The target is a FIST domain-containing protein from Acinetobacter.

Target sequence: MINPNDYNLIVCVNDQIDDSVAQKINKSVESIPEALIVRTHSNGAEASFLLLGISYCAVKICEGFLSKIGEMVAEKTLGDLMGTIKEGQKEPFIITAGGIIKGETYGFSLHHSIIFELNDGSTLKCLFKADWNMSEFNKAVIIFNKELRKYKKNDKNQISNIQETHLPYAGFQLITVDLENEILIHVKI

Starting minibinder: MRRIVRKEVTVVYKDSGREMRLTFDVDLPVIEPDDSERDILYILFENERRFRRDLQRALEEEARRSR

A model of the two together, with the target as the first chain:
């Protein structure tokens, strides 16, 4: 029996991901009882972003996840998940009624993101550059985790600052990582 | 004017070692290849938010039915 209120980590993947990658994702969270793995299936031709964006990888993290399993375990789990997802990515594309377009927009991947639900009901969405290699991608996840730690401790952090100074886009407070300066930054569309 | 199509989505997940399937309808705006990047991104993110709420509700209802 699934009770959604028991889940603090939701990993959505789609049927475009190889079964071997899906198994690795399952193994990454099998010892975490508050984790839910959801595979979505779509028929493709009229799939909107929602199905394709959820269909590859969207990782939802609630604040309770960070509190319940400890910061080191949470950061490792997130790093393992995002690394597995990035490693398993095929060439992304979006199938529309008029044809096929890239699975990226404004240089960001439409297939990878970390979604963080804050206790105040607001939602962060961390975007990743489509052209980052594995090293750059892993560095970005480390920087994101560092800011999550500061946020949880109520230390001065970029997450809170962005929330106070910028408006959401489509219901998400959009952020990404500036690898050169090693900070989180707002994404303005 | 943007077309909306209603699609049936199947979600597959595991519950206590059993594979479960959950099917529900979603309304999807049609994305055209010549849509602007801004419109594409807005549509995709709005639909992602709505899908996550619909999934949450569907899982809650399935939990109630499985008692």
């Amino acid at each position: 029996m699934i009770n959604p209120n028991d889940y603090n980590l939701i990993v959505c993947v789609n049927d475009q991901i190889d079964d071997s990658v899906a198994q690795k994702i399952n193994k990454s969270v099998e010892s975490i009882p508050e984790a839910l793995i959801v595979r979505t299936h779509s028929n493709g031709a009229e799939a909107s972003f929602l199905l394709l964006g959820i269909s590859y990888c969207a990782v939802k993290i609630c604040e309770g996840f960070l509190s319940k399993i400890g910061e080191m375990v949470a950061e490792k789990t997130l790093g393992d998940l995002m690394g597995t997802i990035k490693e398993g990515q095929k060439e992304p594309f979006i199938i529309t009624a008029g044809g096929i377009i890239k699975g990226e927009t404004y240089g960001f991947s439409l297939h990878h993101s970390i979604i963080f639900e804050l206790n105040d009901g607001s939602t962060l969405k961390c975007l990743f550059k489509a052209d980052w290699n594995m090293s750059e991608f892993n560095k970005a996840v480390i920087i994101f985790n560092k800011e999550l730690r500061k946020y949880k401790k109520n230390d001065k952090n970029q997450i809170s600052n962005i929330q106070e100074t910028h408006l959401p886009y489509a219901g998400f407070q959009l952020i990404t990582v500036d690898l050169e300066n090693e900070i989180l930054i707002h994404v303005k569309i | 004017m943007r077309r909306i199509v209603r699609k049936e989505v199947t979600v597959v997940y595991k519950d206590s070692g059993r594979e479960m399937r959950l099917t529900f309808d979603v309304d999807l705006p049609v994305i055209e290849p010549d849509d602007s990047e801004r419109d594409i991104l807005y549509i995709l993110f709005e639909n992602e938010r709505r899908f996550r709420r619909d999934l949450q509700r569907a899982l809650e209802e399935e939990a109630r039915r499985s008692r």

All structures and outcomes here are computed predictions, not measurements.

## Trial 1: positions 48 and 55

The binder's Glu48 changes to Phe and Leu55 to Val, and predicted affinity is much lower. Phe48 reaches the target's Ile115 but gives up a salt bridge with Lys125 and packing against Ile54 and Phe172. The shorter Val55 loses the target's Val38. Either loss could be responsible, and the starting design remains the current lead.

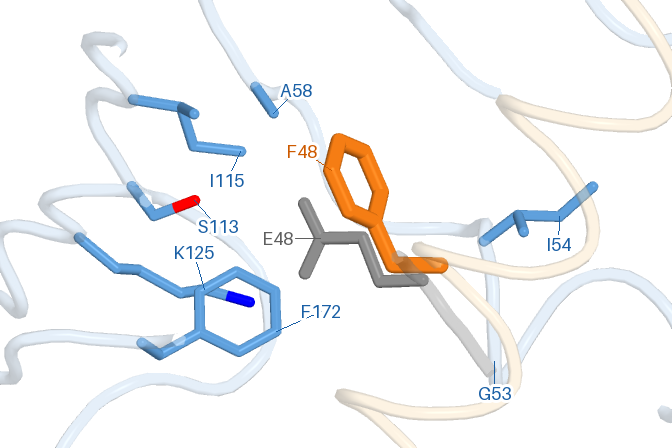
Glu48 to Phe near the target's Ile115, Lys125 and Phe172, with the old side chain gray, the new one orange and target residues blue. The close-ups each come from a single predicted structure, whose polar contacts are dashed; the discussion ignores those that don't recur across predictions.

## Trial 2: positions 56 and 60

Mutating Gln56 to Leu and Glu60 to Phe leaves predicted affinity about the same. Both original helix residues rest against the target's Pro4. Phe60 does too, while Leu56 only grazes Pro4 and Ile10, so the added hydrophobic surface seems to find little use. Neither mutation is kept.

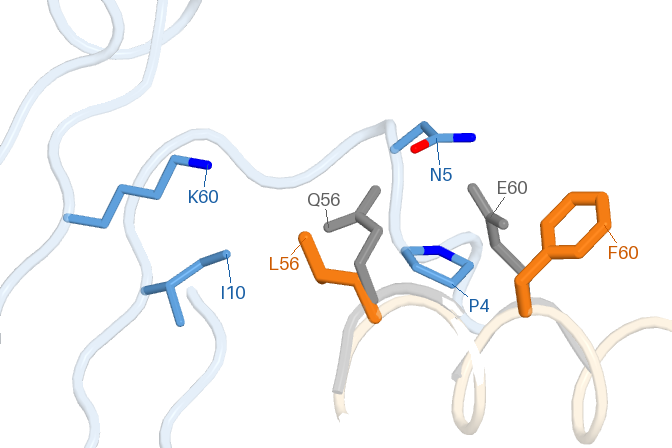
Gln56 to Leu and Glu60 to Phe, beside the target's Pro4 and Ile10.

## Trial 3: positions 13 and 45

With Tyr13 to Ile and Phe45 to Arg, the modelled interaction gets much weaker. Tyr13 had touched the target's Ile2, and Phe45 its Lys125, Phe172 and Leu174. The variant cannot be placed reliably, so its contacts are unknown. Arginine is plausibly ill suited to a hydrophobic patch beside a lysine.

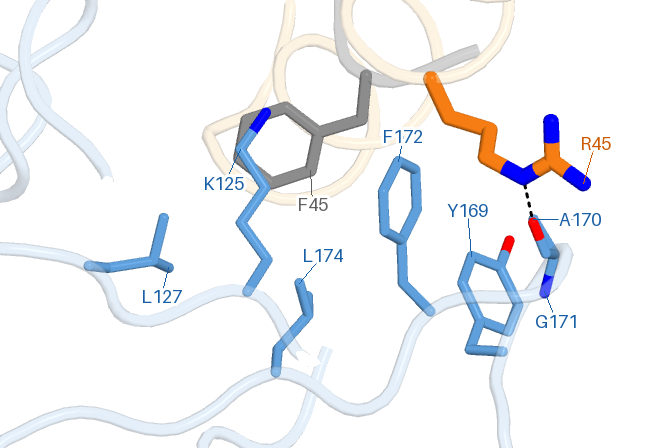
Phe45 to Arg, with the target's Lys125, Phe172 and Leu174.

## Trial 4: positions 12 and 52

Val12 to Thr and Arg52 to Trp give a design predicted to bind more tightly. Arg52 had formed a salt bridge with the target's Glu117 and touched Phe172, but lay near the positive Lys60. Trp52 removes that repulsion and packs against the target's Ile10, Cys12, Ala58, Lys60 and Ile115.

The binder also shifts, and position 12 on its first strand trades backbone hydrogen bonds with the target's Arg39 for Ile37. The broad tryptophan contact is the likelier benefit, though it is not tested alone. This design becomes the current lead.

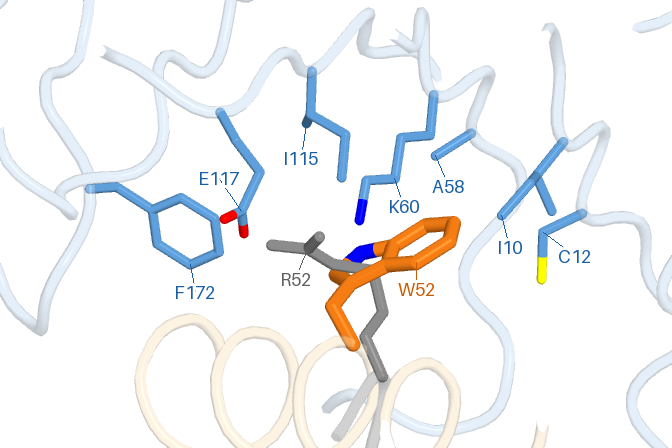
Arg52 to Trp among the target's Ile10, Cys12, Ala58, Lys60 and Ile115.

## Trial 5: positions 41 and 42

After Leu41 to Ile and Tyr42 to Trp, predicted affinity is higher. Ile41 keeps the target's Tyr106 and Ile189 and adds Thr105. Trp42 retains tyrosine's packing on the target's Tyr169 and Ala170, extends to Phe172, Leu174 and Ile189, and hydrogen-bonds to the Ile189 backbone. The larger ring appears to cover this hydrophobic surface more fully.

The binder moves again, restoring the backbone pairing of Thr10 and Thr12 with the target's His41 and Arg39. Both mutations carry forward into the current lead.

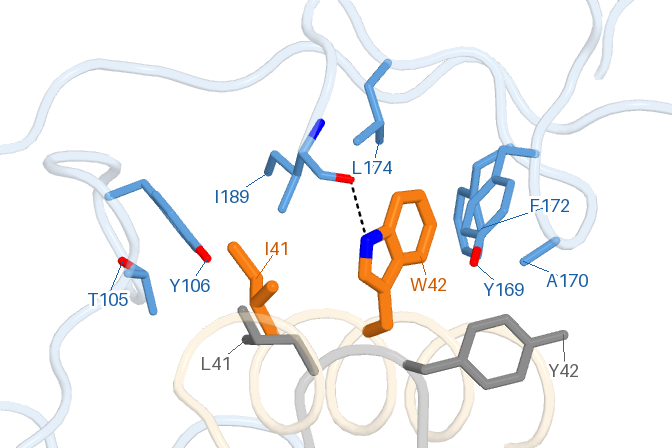
Leu41 to Ile and Tyr42 to Trp, with the target's Tyr106, Tyr169, Phe172 and Ile189.

## Trial 6: positions 28 and 33

Leu28 to Gln with Pro33 to Val makes the modelled interaction weaker. The polar Gln28 loses leucine's contact with the target's Leu50. Position 33 barely meets the target either way, although proline may brace its loop. The binder shifts, and Thr10 and Thr12 lose their strand partners.

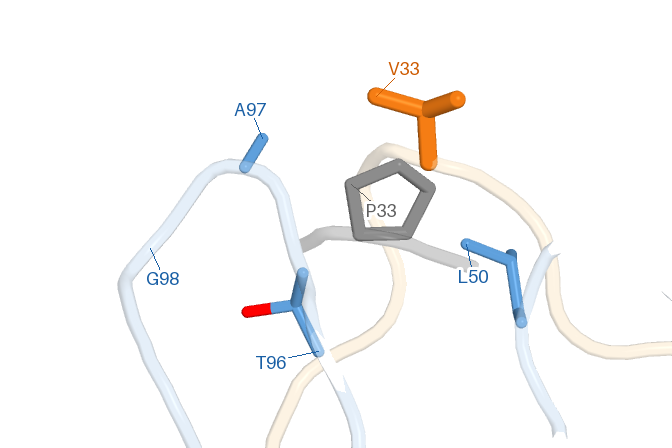
Pro33 to Val near the target's Thr96, Ala97 and Gly98.

## Trial 7: positions 31 and 67

Predicted affinity is essentially unchanged by Ile31 to Leu and Arg67 to Thr. Leu31 still packs on the target's Thr96, though without the backbone hydrogen bond to Ala97. Neither residue at position 67 makes lasting contact. The current lead stands.

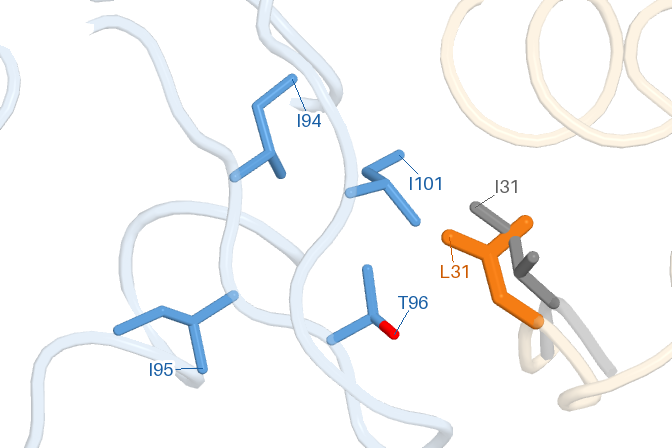
Ile31 to Leu beside the target's Thr96.

## Trial 8: positions 12 and 51

A design with Thr12 to Leu and Phe51 to Leu is predicted to bind more weakly. Leu12 lacks threonine's hydrogen bond to the target's His41, and its backbone pairs with Ile37 instead of Arg39 as the binder shifts. At position 51, the smaller side chain keeps the target's Leu51 and adds Leu52, but loses Cys12 and Thr40.

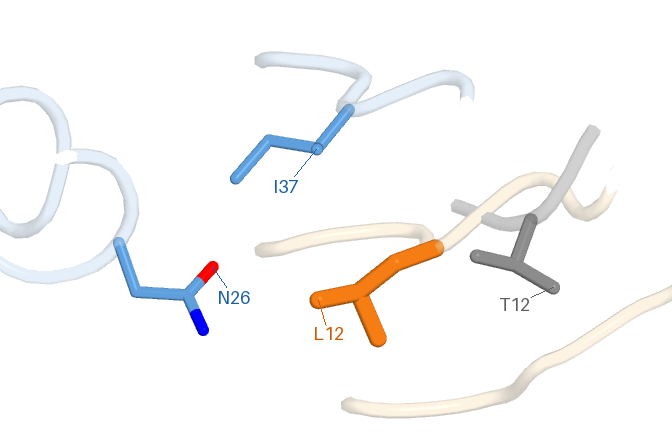
Thr12 to Leu near the target's Ile37, with the old binder overlaid on the new pose.

## Trial 9: positions 7 and 44

Lys7 to Arg and Leu44 to Ser lower the predicted affinity. Despite keeping the charge, Arg7 loses lysine's salt bridge with the target's Glu46 and its packing on Leu50. The small, polar Ser44 touches the target's Leu51 in place of Ile94. The binder's strand also slides, so the cost may extend beyond these two sites.

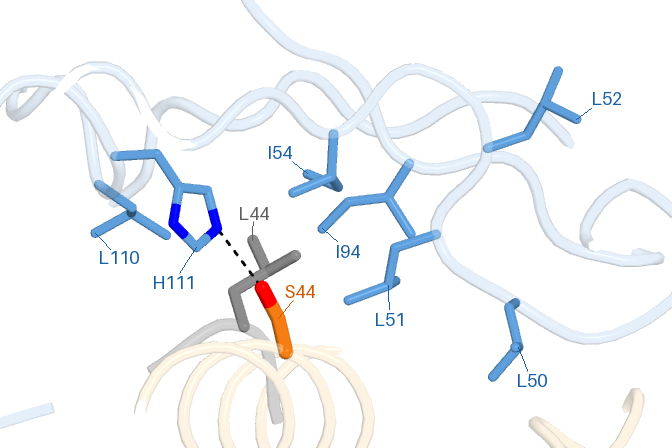
Leu44 to Ser, with the target's Leu51 and Ile94.

## Trial 10: positions 48 and 63

The modelled interaction gets weaker with Glu48 to Pro and Ala63 to Ser. Pro48 touches the target's Gly53 but forfeits the Lys125 salt bridge and a hydrogen bond to Ser113, and it may distort the helix. Where alanine only brushed the target, Ser63 hydrogen-bonds to the backbone of Met1, Ile2 and Asn3, apparently without compensating.

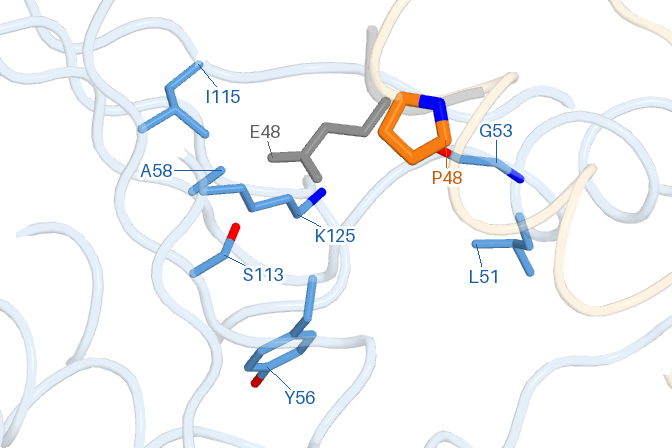
Glu48 to Pro near the target's Gly53, Ser113 and Lys125.

## Trial 11: positions 38 and 59

When Arg38 changes to Lys and Leu59 to Ile, predicted affinity is lower. Arginine's side chain had hydrogen-bonded to the target's Tyr169 and the Ile189 backbone. Lysine packs on both without those bonds. Ile59 keeps the target's Pro4 but loses Met1 and Leu36, suggesting that shape matters even between similar residues.

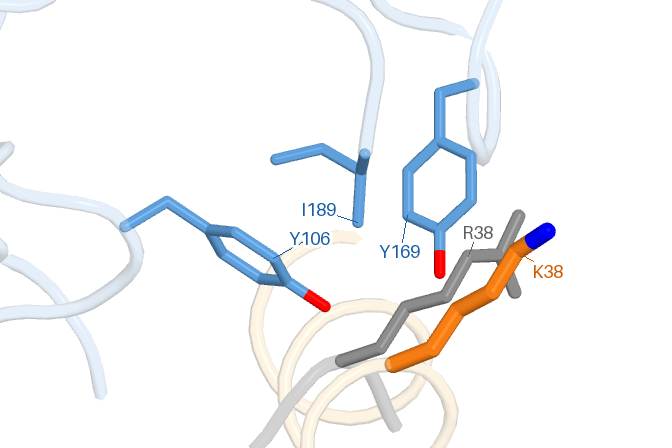
Arg38 to Lys, with the target's Tyr106, Tyr169 and Ile189.

## Trial 12: positions 11 and 56

Val11 to Gln and Gln56 to Glu yield a weaker modelled interaction. Valine, well suited to a strand, had packed on the target's Val38 and Thr40, whereas Gln11 keeps only Val38. Glu56 exchanges a hydrogen bond with the target's Asn5 for a salt bridge with Lys60. The binder's Tyr13 and Leu59 also lose the target's Met1.

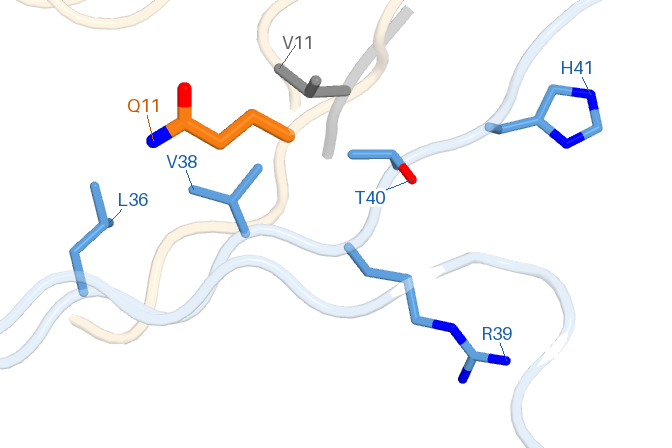
Val11 to Gln beside the target's Val38 and Thr40.

## Trial 13: positions 13 and 51

With Tyr13 to His and Phe51 to Lys, the binder is predicted to bind more weakly. His13 keeps the target's Leu36 and hydrogen-bonds to Glu34, but loses Met1 and Val38 as the pose shifts. Lys51 gives up phenylalanine's packing and only skims the target's Leu50 and Leu52. Both sites seem to prefer large, less polar rings.

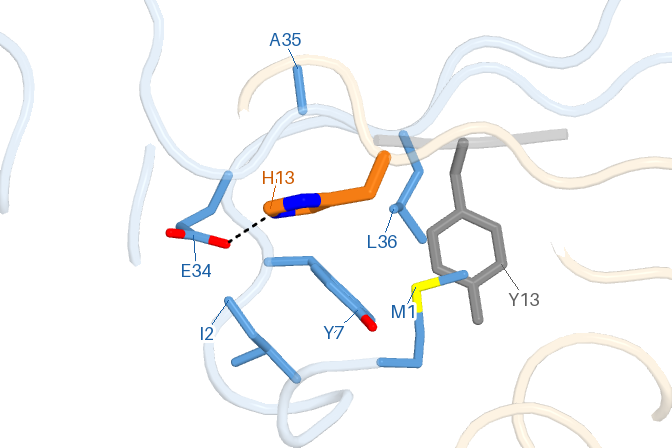
Tyr13 to His near the target's Met1, Glu34 and Leu36, with the old binder overlaid on the new pose.

## Trial 14: positions 3 and 10

Predicted affinity falls with Arg3 to Leu and Thr10 to Ala. Arg3 had only a marginal contact to lose, with the target's Ala97. Ala10 lacks the hydroxyl that bonded to the target's Asn43, and its backbone pairs with Arg39 instead of His41, making it the likelier cause.

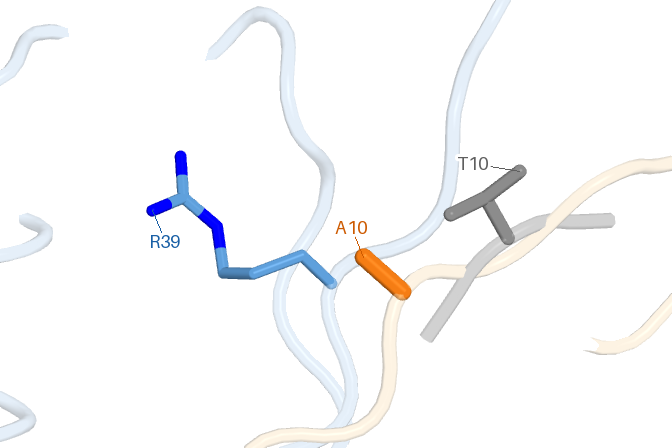
Thr10 to Ala beside the target's Arg39, with the old binder overlaid on the new pose.

## Trial 15: positions 15 and 56

Asp15 to Leu and Gln56 to Asp weaken the modelled interaction. Leu15 touches the target's Ile2 but cannot keep aspartate's hydrogen bond to the Met1 backbone. The binder's Tyr13, Leu59 and Glu62 lose Met1 too. Like glutamate, Asp56 gains a salt bridge with the target's Lys60 while losing Asn5.

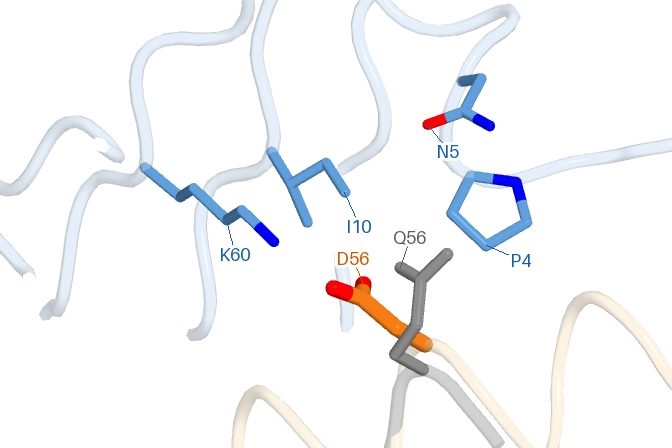
Gln56 to Asp, with the target's Pro4, Asn5 and Lys60.

## Trial 16: positions 10 and 15

Thr10 to Ser and Asp15 to Tyr give lower predicted affinity. Ser10 preserves the backbone pairing with the target's His41 but loses the Asn43 hydrogen bond, perhaps because its hydroxyl is less constrained. Tyr15 retains aspartate's contacts with the target's Met1. The binder's helix also loses some contacts, for no obvious local reason.

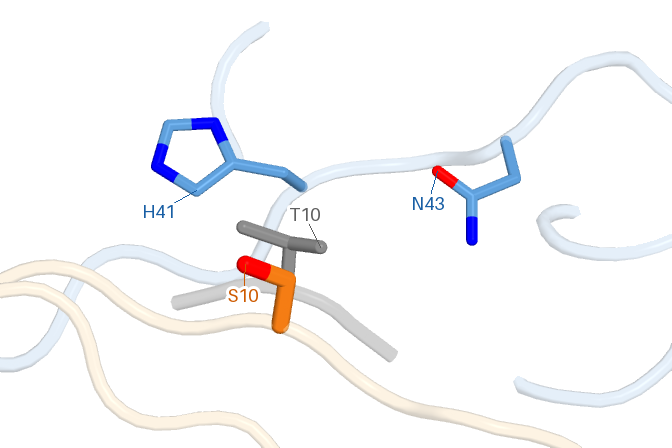
Thr10 to Ser beside the target's His41 and Asn43.

## What the predictions favor

The best design comes from trial 5 and carries Val12 to Thr, Leu41 to Ile, Tyr42 to Trp and Arg52 to Trp. It is predicted to bind much more tightly than the start, with a confidently modelled interface.

Final sequence: MRRIVRKEVTVTYKDSGREMRLTFDVDLPVIEPDDSERDIIWILFENERRFWRDLQRALEEEARRSR

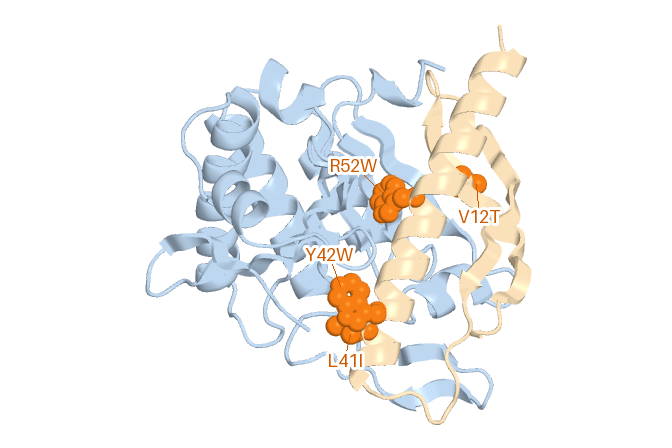
The final complex, with the target pale blue, the binder pale orange and the mutated side chains as orange spheres.

Mutations came in pairs, so individual preferences are inferences. On the binder's helix, the predictions favor large aromatics: Trp42 and Phe45 against the target's Phe172 and Leu174, Phe51 against Cys12 and Thr40, and Trp52 between Ile10 and Ile115. Aliphatic residues at binder positions 41, 44, 55 and 59 fill out this face. Arg38 supplies hydrogen bonds, and Glu48 complements the target's Lys125.

Along the binder's strand, they favor threonines at 10 and 12, paired with the target's His41 and Arg39, hydrophobic packing from Val11 and Tyr13, and Lys7 opposite the target's Glu46.

They argue against shrinking or charging the hydrophobic anchors, removing the acid at binder position 48, and sacrificing existing hydrogen bonds or packing for a new polar contact.